# Fitting a nanobody to a YgjP-like metallopeptidase domain

The surface this nanobody covers is a patch of helices and adjoining loops and strands, where exposed backbone lies among aromatic, aliphatic and polar side chains. It belongs to a YgjP-like metallopeptidase domain-containing protein from Pseudoalteromonas. Every structure and outcome here comes from computation, not from an assay.

Target sequence: MEFNYQLKLSKRRKTVAIKVHPSGVSVYAPQNICKTWLNDWVKSKQKWVLKKQNSVNEAPSDTLWSSKKIMVFGHKYDLVYGASKSEIDHDNHLVYLTSDWREHQATAILEVKQLFTEGLSEYLHFTLPKYKSLMQSDYKLLKVRFYKRRWGSLSSNGTLAFNCALLGTPKWVINYVIVHELAHYHVMAHNTAFWSIVSHFDQNYIDAKKYLNGYGRILKDW

Starting nanobody: QVQLVETGGGLVQPGGSLRLSCTASGFTVREYLMNWVRQAPGKGLEWLSLILPRGGVTSYADSVKGRFTISRDNAKNTLYLQMNSLQPDDTAVYFCARNPPRGKRSSGDGYDHWGQGTQVTVSS

This is the structural model for those sequences.
Amino acid sequence: MEFNYQLKLSKRRKTVAIKVHPSGVSVYAPQNICKTWLNDWVKSKQKWVLKKQNSVNEAPSDTLWSSKKIMVFGHKYDLVYGASKSEIDHDNHLVYLTSDWREHQATAILEVKQLFTEGLSEYLHFTLPKYKSLMQSDYKLLKVRFYKRRWGSLSSNGTLAFNCALLGTPKWVINYVIVHELAHYHVMAHNTAFWSIVSHFDQNYIDAKKYLNGYGRILKDW
Amino acid sequence: QVQLVETGGGLVQPGGSLRLSCTASGFTVREYLMNWVRQAPGKGLEWLSLILPRGGVTSYADSVKGRFTISRDNAKNTLYLQMNSLQPDDTAVYFCARNPPRGKRSSGDGYDHWGQGTQVTVSS
Repeated sequence: MEFNYQLKLSKRRKTVAIKVHPSGVSVYAPQNICKTWLNDWVKSKQKWVLKKQNSVNEAPSDTLWSSKKIMVFGHKYDLVYGASKSEIDHDNHLVYLTSDWREHQATAILEVKQLFTEGLSEYLHFTLPKYKSLMQSDYKLLKVRFYKRRWGSLSSNGTLAFNCALLGTPKWVINYVIVHELAHYHVMAHNTAFWSIVSHFDQNYIDAKKYLNGYGRILKDW
Repeated sequence: QVQLVETGGGLVQPGGSLRLSCTASGFTVREYLMNWVRQAPGKGLEWLSLILPRGGVTSYADSVKGRFTISRDNAKNTLYLQMNSLQPDDTAVYFCARNPPRGKRSSGDGYDHWGQGTQVTVSS
């Protein structure tokens, strides 16, 4: 047995289950379970458990609704529920939500998306004109919203879009996405010429890509 | 009518230098993203360098960075590639190529015009 676990028996359970936490592994079973069968069943799941433990250890340990914490500009902010209005307090690293703590996580996620849309739009308003000029790029319309599968885009019609979730990342990561999307004004495909333009305006873009890969994994619950 | 004509190729020894020229007609070079690309025998096209419209910003593939310099003479409507420290692996036909205007791309990034190319051979 290459992992330890806590066994949790219940008179009301009819099935077995394994839950993998950052702090360990729990096995749930009916009180009258055959211990020999259970041991063999847990052993049969060993590869899955070990793979799951590695994934959990590489991801952030907390989620939005369980941890009461959220990333803003690459820093942890505390979520405060039940406020009179929703807002981000950058001085004290707080995010106020009007949601009650009893409310479903979906409601809290919607408030966060709205706050992040407003915050990222403000950042882009001050930052995009510099990059537009430096890169000799242009766009016709700016959109900020949540996207499931992308950080940003620049369409052939001139729509420049950014994922509101980017507000959770450091400014240097946001700036990489700005450079990346504005480079599409000149080169649409991700070929050598494209990355040459990106590297000219953001010399550390490889680190930003790596950051975004890790950050993207915590957003699958949004 | 849009036309690009490359000149300045030839035979050179390893470590040598060449300057390629690309004379454009039918359009203003300053207003387009312009490229140098090459094709070695039996290989696909390799992008080497670009210059953004209106100049000032140039970029290079890692294989040629520090050895090659792209430049433009707007008065002559001509693009240049200065090639230094040439090696046998630089042997290829060299083309200058224009990107299509923004919004006229049909499928990904193709060049809408390029010349016949000029042969560069690096051999001892």

Numbering runs sequentially along each chain, not by an antibody scheme. The binder has 124 residues, and every target residue named here has a higher number.

At the start, the binder's framework W47 and CDR2 residues L50, V57 and S59 cover the helical stretch from T192 to F201. L33 and L52 meet H186, while CDR3 reaches S155 and H184 to A189. Each design is made from, and compared with, the best so far, called the current lead.

## G103F

Is the G103F design predicted to bind more strongly than the starting nanobody? Yes, more strongly.

Glycine at this CDR3 position has no lasting contact with the target. Phenylalanine lies against D138, Y139, K140, L154, N157, G158 and Y185. Covering this patch with a nonpolar ring probably outweighs the losses elsewhere: R105's hydrogen bond to the H186 backbone and D109's contact with V187. This design becomes the current lead.

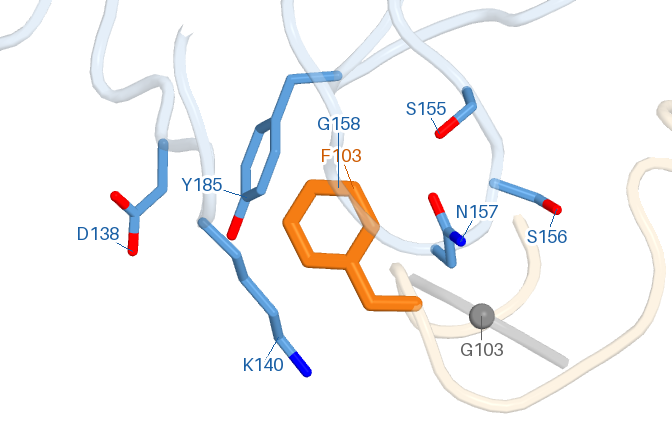
G103F, with the old residue in gray, the new in orange, and target residues including D138, K140 and Y185 in blue. Throughout, dashed lines are the polar contacts of just the one model drawn; the text counts only contacts that most of the models share.

## D109Q

Would I regret ordering D109Q? Not really; predicted binding is about the same.

The CDR3 aspartate only grazes target M188 and A189, and glutamine makes no persistent contact. There seems to be little to lose here, and the current lead stays.

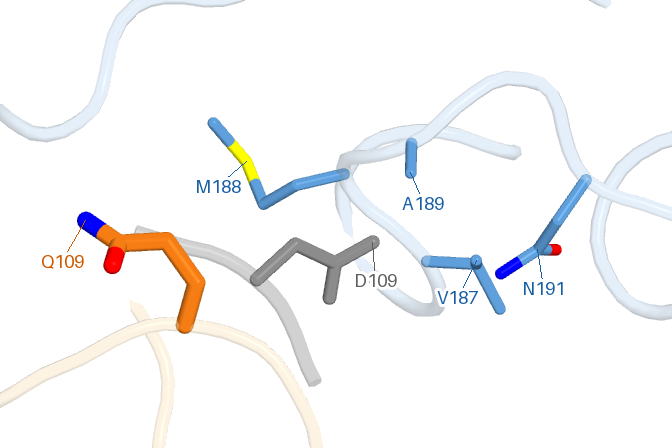
D109Q beside target V187, M188, A189 and N191.

## R105H

What should R105H do to complex formation? It is predicted to leave it essentially unaffected.

In the current lead, this CDR3 arginine no longer holds on to the target, and histidine does not engage it either. Arginine is kept.

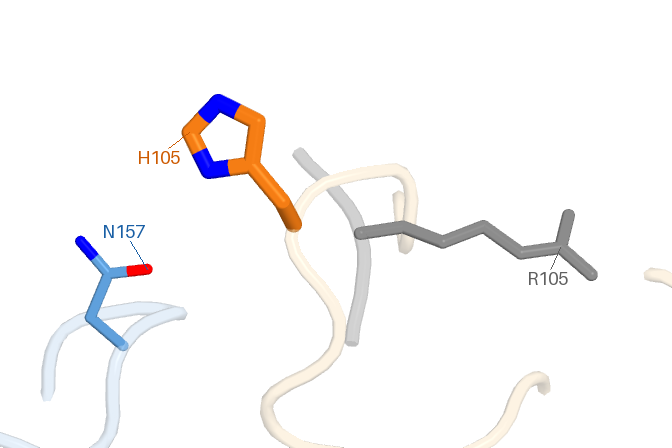
R105H shown with target N157.

## S59R

Is the S59R design a stronger binder than the current lead? Yes, it is predicted to be stronger.

Serine in CDR2 touches and hydrogen bonds to target S196. Arginine rests against S196 and bonds to its backbone, then extends to H200, a helical turn away, for further contact and hydrogen bonding. That reach plausibly explains the gain, although V57 loses touch with F201. S59R is carried forward with G103F.

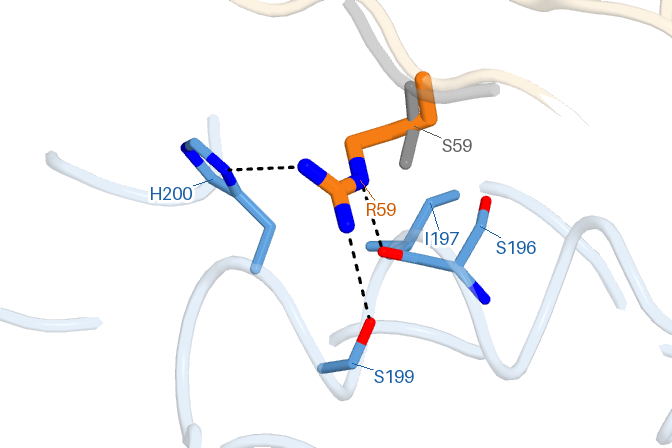
S59R beside target S196, I197, S199 and H200.

## F103G

Is F103G a substitution I'd regret ordering? Probably; predicted binding gets much worse.

Phenylalanine covers target D138, Y139, K140, L154, S156, G158 and Y185, whereas glycine merely brushes S156. R102 also loses its contact with M188. The reversal supports the idea that this patch needs a side chain to fill it, and F103 stays.

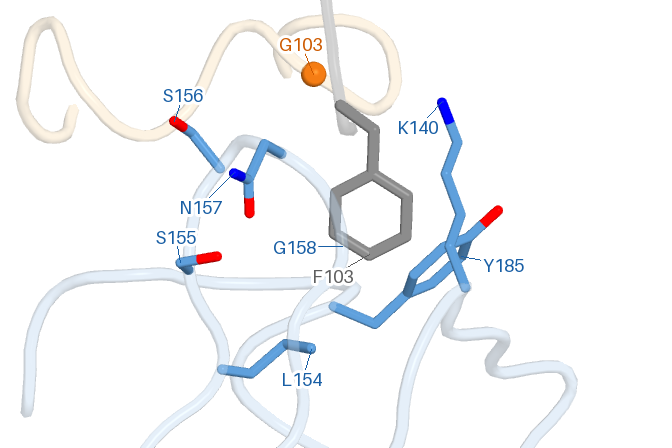
F103G with target K140, L154 to G158, and Y185.

## F103Q

How should F103Q affect complex formation? It is predicted to disfavor it.

Glutamine keeps none of the ring's regular contacts, and R102 parts from M188. New hydrogen bonds from R105 to the backbone of Y185 and H186 do not make up the difference. Length alone appears insufficient, perhaps because a polar amide prefers water to this patch. The current lead is unchanged.

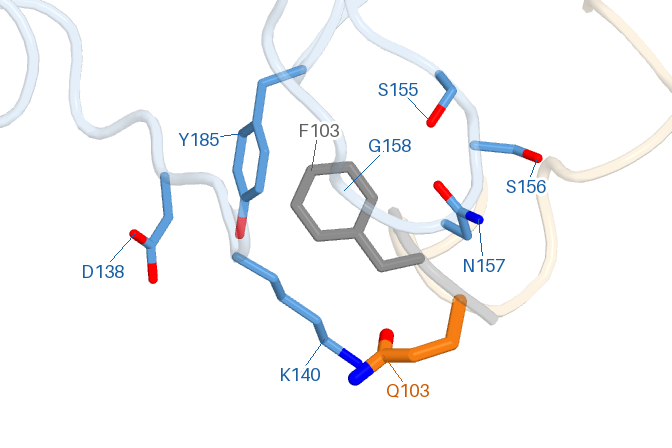
F103Q with target D138, K140, S155 to G158, and Y185.

## R59Y

Does R59Y make a stronger binder than the current lead? No, it is predicted to be far weaker.

Tyrosine lies against target S196, I197 and H200 but lacks arginine's hydrogen bonds. Its CDR2 neighbors lose contacts too: L52 with F201, P53 with H186, and V57 with H200. Although R102 gains a bond to the Y185 backbone, the rigid ring seems to unsettle CDR2. R59 is retained.

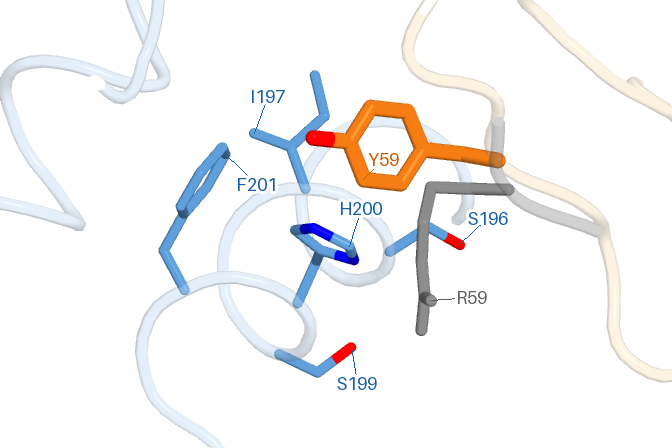
R59Y beside target S196, I197, S199, H200 and F201.

## R59N and R102N

Would I regret ordering R59N together with R102N? Probably; computed binding falls sharply.

N59 touches target S196 but gives up arginine's hydrogen bonds and its reach to H200, while V57 regains F201. In CDR3, N102 keeps contact with Y185 and M188, exchanging a bond to the H184 backbone for bonds to the backbones of S155 and Y185. The shorter side chain at 59 is a plausible cost, but the two effects cannot be separated. Neither substitution is kept.

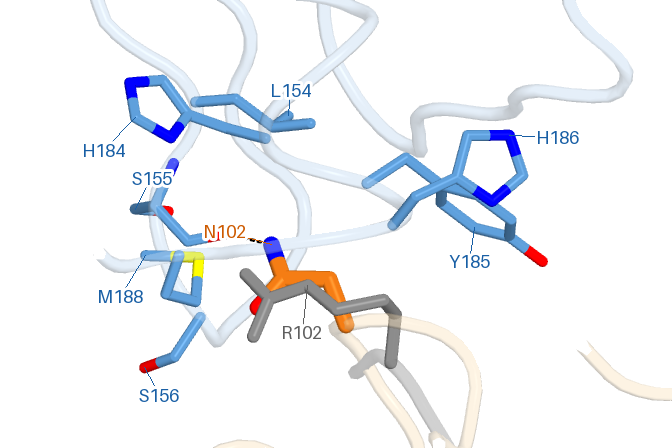
R102N with target L154 to S156, H184 to H186, and M188.

## F103E

What would you expect F103E to do to complex formation? The prediction is that it becomes less favorable.

Glutamate finds no stable contact on the patch that phenylalanine covers, despite the positive charge of target K140. R102 trades M188 for L154. As with glutamine, burying a polar group is probably too costly, and the current lead stands.

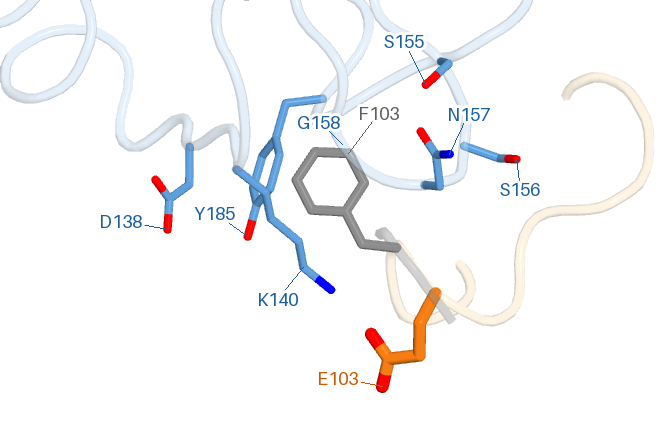
F103E with target D138, K140, S155 to G158, and Y185.

## R59S and D109S

Is the design with R59S and D109S stronger than the current lead? No, its modelled binding is weaker.

Serine at 59 touches and hydrogen bonds to target S196 but falls short of H200, while V57 recovers F201. Serine at 109 loses aspartate's faint contact with M188 and A189. The decline fits undoing the earlier gain from S59R, though D109S may contribute. Both are set aside.

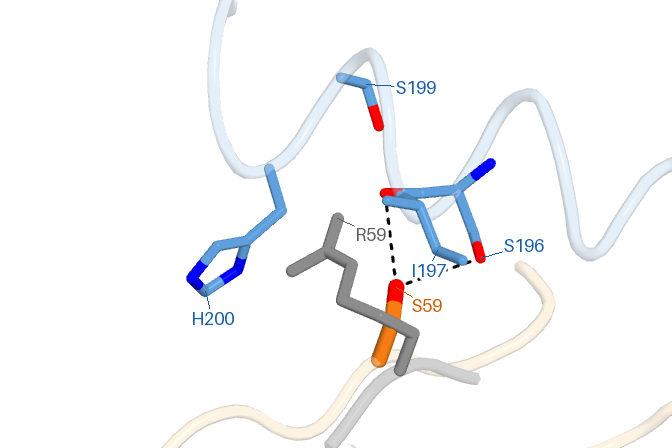
R59S beside target S196, I197, S199 and H200.

## L52H and D109M

Is L52H with D109M an order I'd regret? Probably; binding is expected to be much worse.

In the current lead, L52 in CDR2 sits against target H186 and F201, and D109 lightly touches M188 and A189. The new design cannot be placed reliably on the target, so no contacts explain the result. A polar histidine may fit poorly where leucine meets those rings, but methionine's part is unknown. Neither is carried forward.

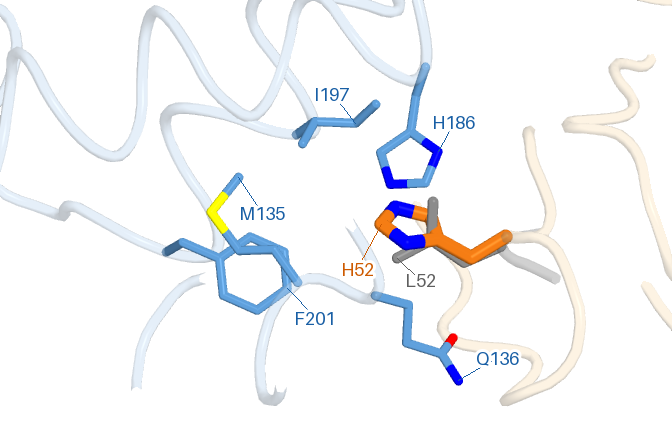
L52H with target M135, Q136, H186, I197 and F201.

## F103M

How should complex formation respond to F103M? It is predicted to stay about the same.

Methionine covers less of the patch than phenylalanine but still meets target D138, G158 and Y185. Nearby, P101 gains contact with Y185, and R102 with L154 and S155. Set beside glycine, glutamine and glutamate, this suggests that nonpolar bulk matters more than aromaticity. The current lead keeps F103.

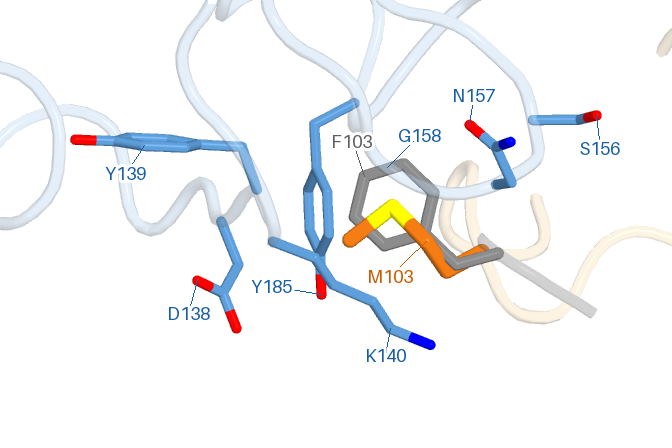
F103M with target D138 to K140, S156 to G158, and Y185.

## R102L and G110D

Do R102L and G110D together give a stronger binder than the current lead? Yes, predicted binding is stronger.

R102 bonds to the target's H184 backbone and touches Y185 and M188. Leucine instead nestles against L154, S156 and Y185, with a hydrogen bond between its own backbone and that of Y185. Further along CDR3, G110 has no regular partner, whereas aspartate meets V187 and M188 and bonds to the backbone of M188 and A189. A carboxylate is well suited to a loop's exposed NH groups.

P101 also gains Y185, and R105 bonds to the backbone of H184 and Y185, while R59 loses its bond to H200 and F103 its contact with L154. The credit belongs to the pair, and both join the current lead.

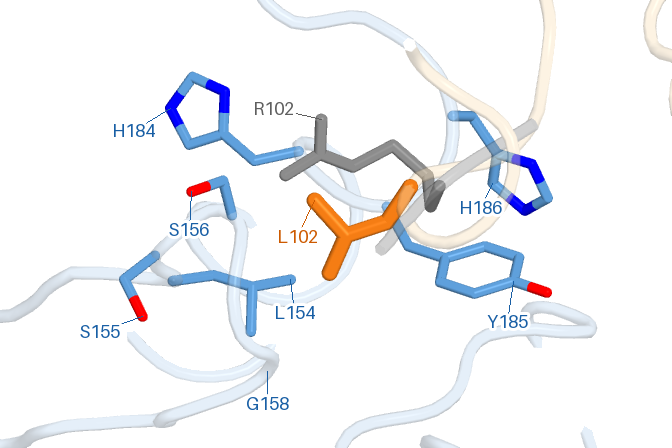
R102L with target L154 to S156, G158, and H184 to H186.

## G55Y

Would ordering G55Y be cause for regret? Not really; modelled binding is essentially unchanged.

Glycine in CDR2 skims target Q136. Tyrosine rests against it and hydrogen bonds to it through the binder's backbone, and L52 picks up I197. The added contacts bring no clear benefit, for reasons they do not reveal. G55 stays.

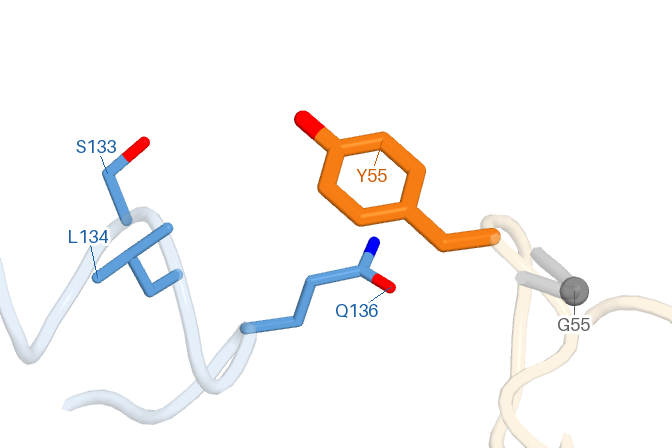
G55Y beside target S133, L134 and Q136.

## L102Y

What do you predict for complex formation with L102Y? It is computed to be disfavored.

Tyrosine touches target L154, S156 and Y185 as leucine does, but the main-chain bond with Y185 gives way to a bond to the S155 backbone. P101 loses Y185, F103 loses Y139, and D110 loses its packing against M188. New hydrogen bonds link R59 to H200, N99 to the H186 backbone and D110 to N191, yet the larger ring probably disturbs how CDR3 sits. L102 is kept.

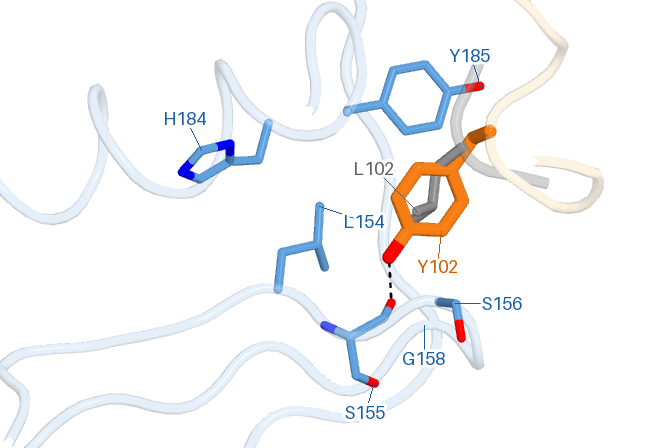
L102Y with target L154 to S156, G158, H184 and Y185.

## V57H and N99W

Is the design with V57H and N99W a stronger binder than the current lead? No, it is predicted to be much weaker.

V57 in CDR2 touches target H200; histidine adds a hydrogen bond to it and reaches F201. N99 in CDR3 only grazes H186 and V187, while tryptophan lies against V187 and A193. Elsewhere, R59 swaps a bond to S199 for one to H200, and R105 loses its bonds to the backbone of H184 and Y185. The extra bulk may displace useful interactions, though neither substitution can be blamed alone. Both are dropped.

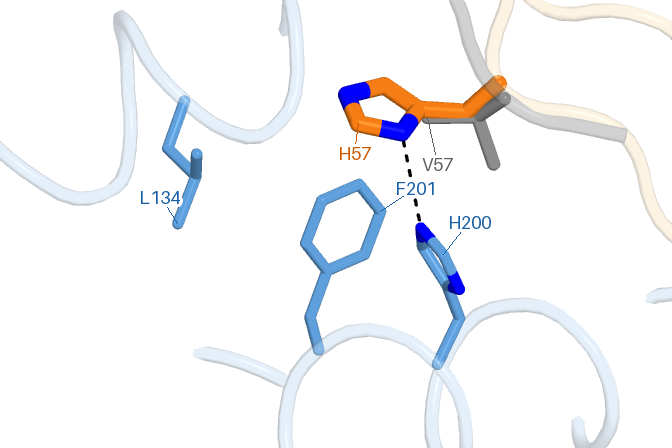
V57H beside target L134, H200 and F201.

## The design with S59R, R102L, G103F and G110D

The best design overall carries these four substitutions. Its interface is confidently modelled, and it is predicted to bind far better than the starting nanobody.

Final sequence: QVQLVETGGGLVQPGGSLRLSCTASGFTVREYLMNWVRQAPGKGLEWLSLILPRGGVTRYADSVKGRFTISRDNAKNTLYLQMNSLQPDDTAVYFCARNPPLFKRSSGDDYDHWGQGTQVTVSS

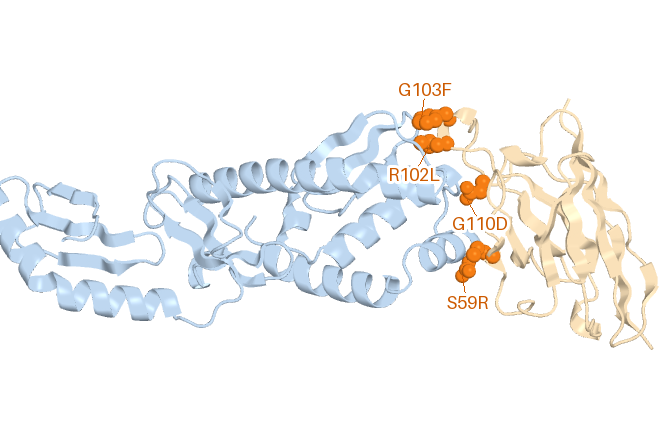
The final complex, with the target in pale blue, the binder in pale orange, and side chains that differ from the start as orange spheres.

## What this target wants from a binder

The predictions favor a large nonpolar side chain at binder position 103, against target D138, G158 and Y185. Phenylalanine and methionine serve about equally, while glutamine, glutamate and especially glycine fare worse. They also favor L102 and D110 as a pair, with leucine against L154, S156 and Y185, and aspartate bonding to the backbone of M188 and A189. Tyrosine is a poorer choice at 102.

Along the target helix, the predictions favor arginine at 59, which is long and flexible enough to hydrogen bond at S196 while reaching H200. Serine does less well there, and tyrosine much less. W47, L50, L52 and V57 supply the surrounding nonpolar contacts, though none is changed on its own.

The combinations R59N with R102N, L52H with D109M, and V57H with N99W are predicted to be costly, whereas the single substitutions at 55, 105 and 109 make little difference. Extra contacts alone are no guarantee: the predictions favor side chains that suit their own patch and leave the neighboring loops well seated.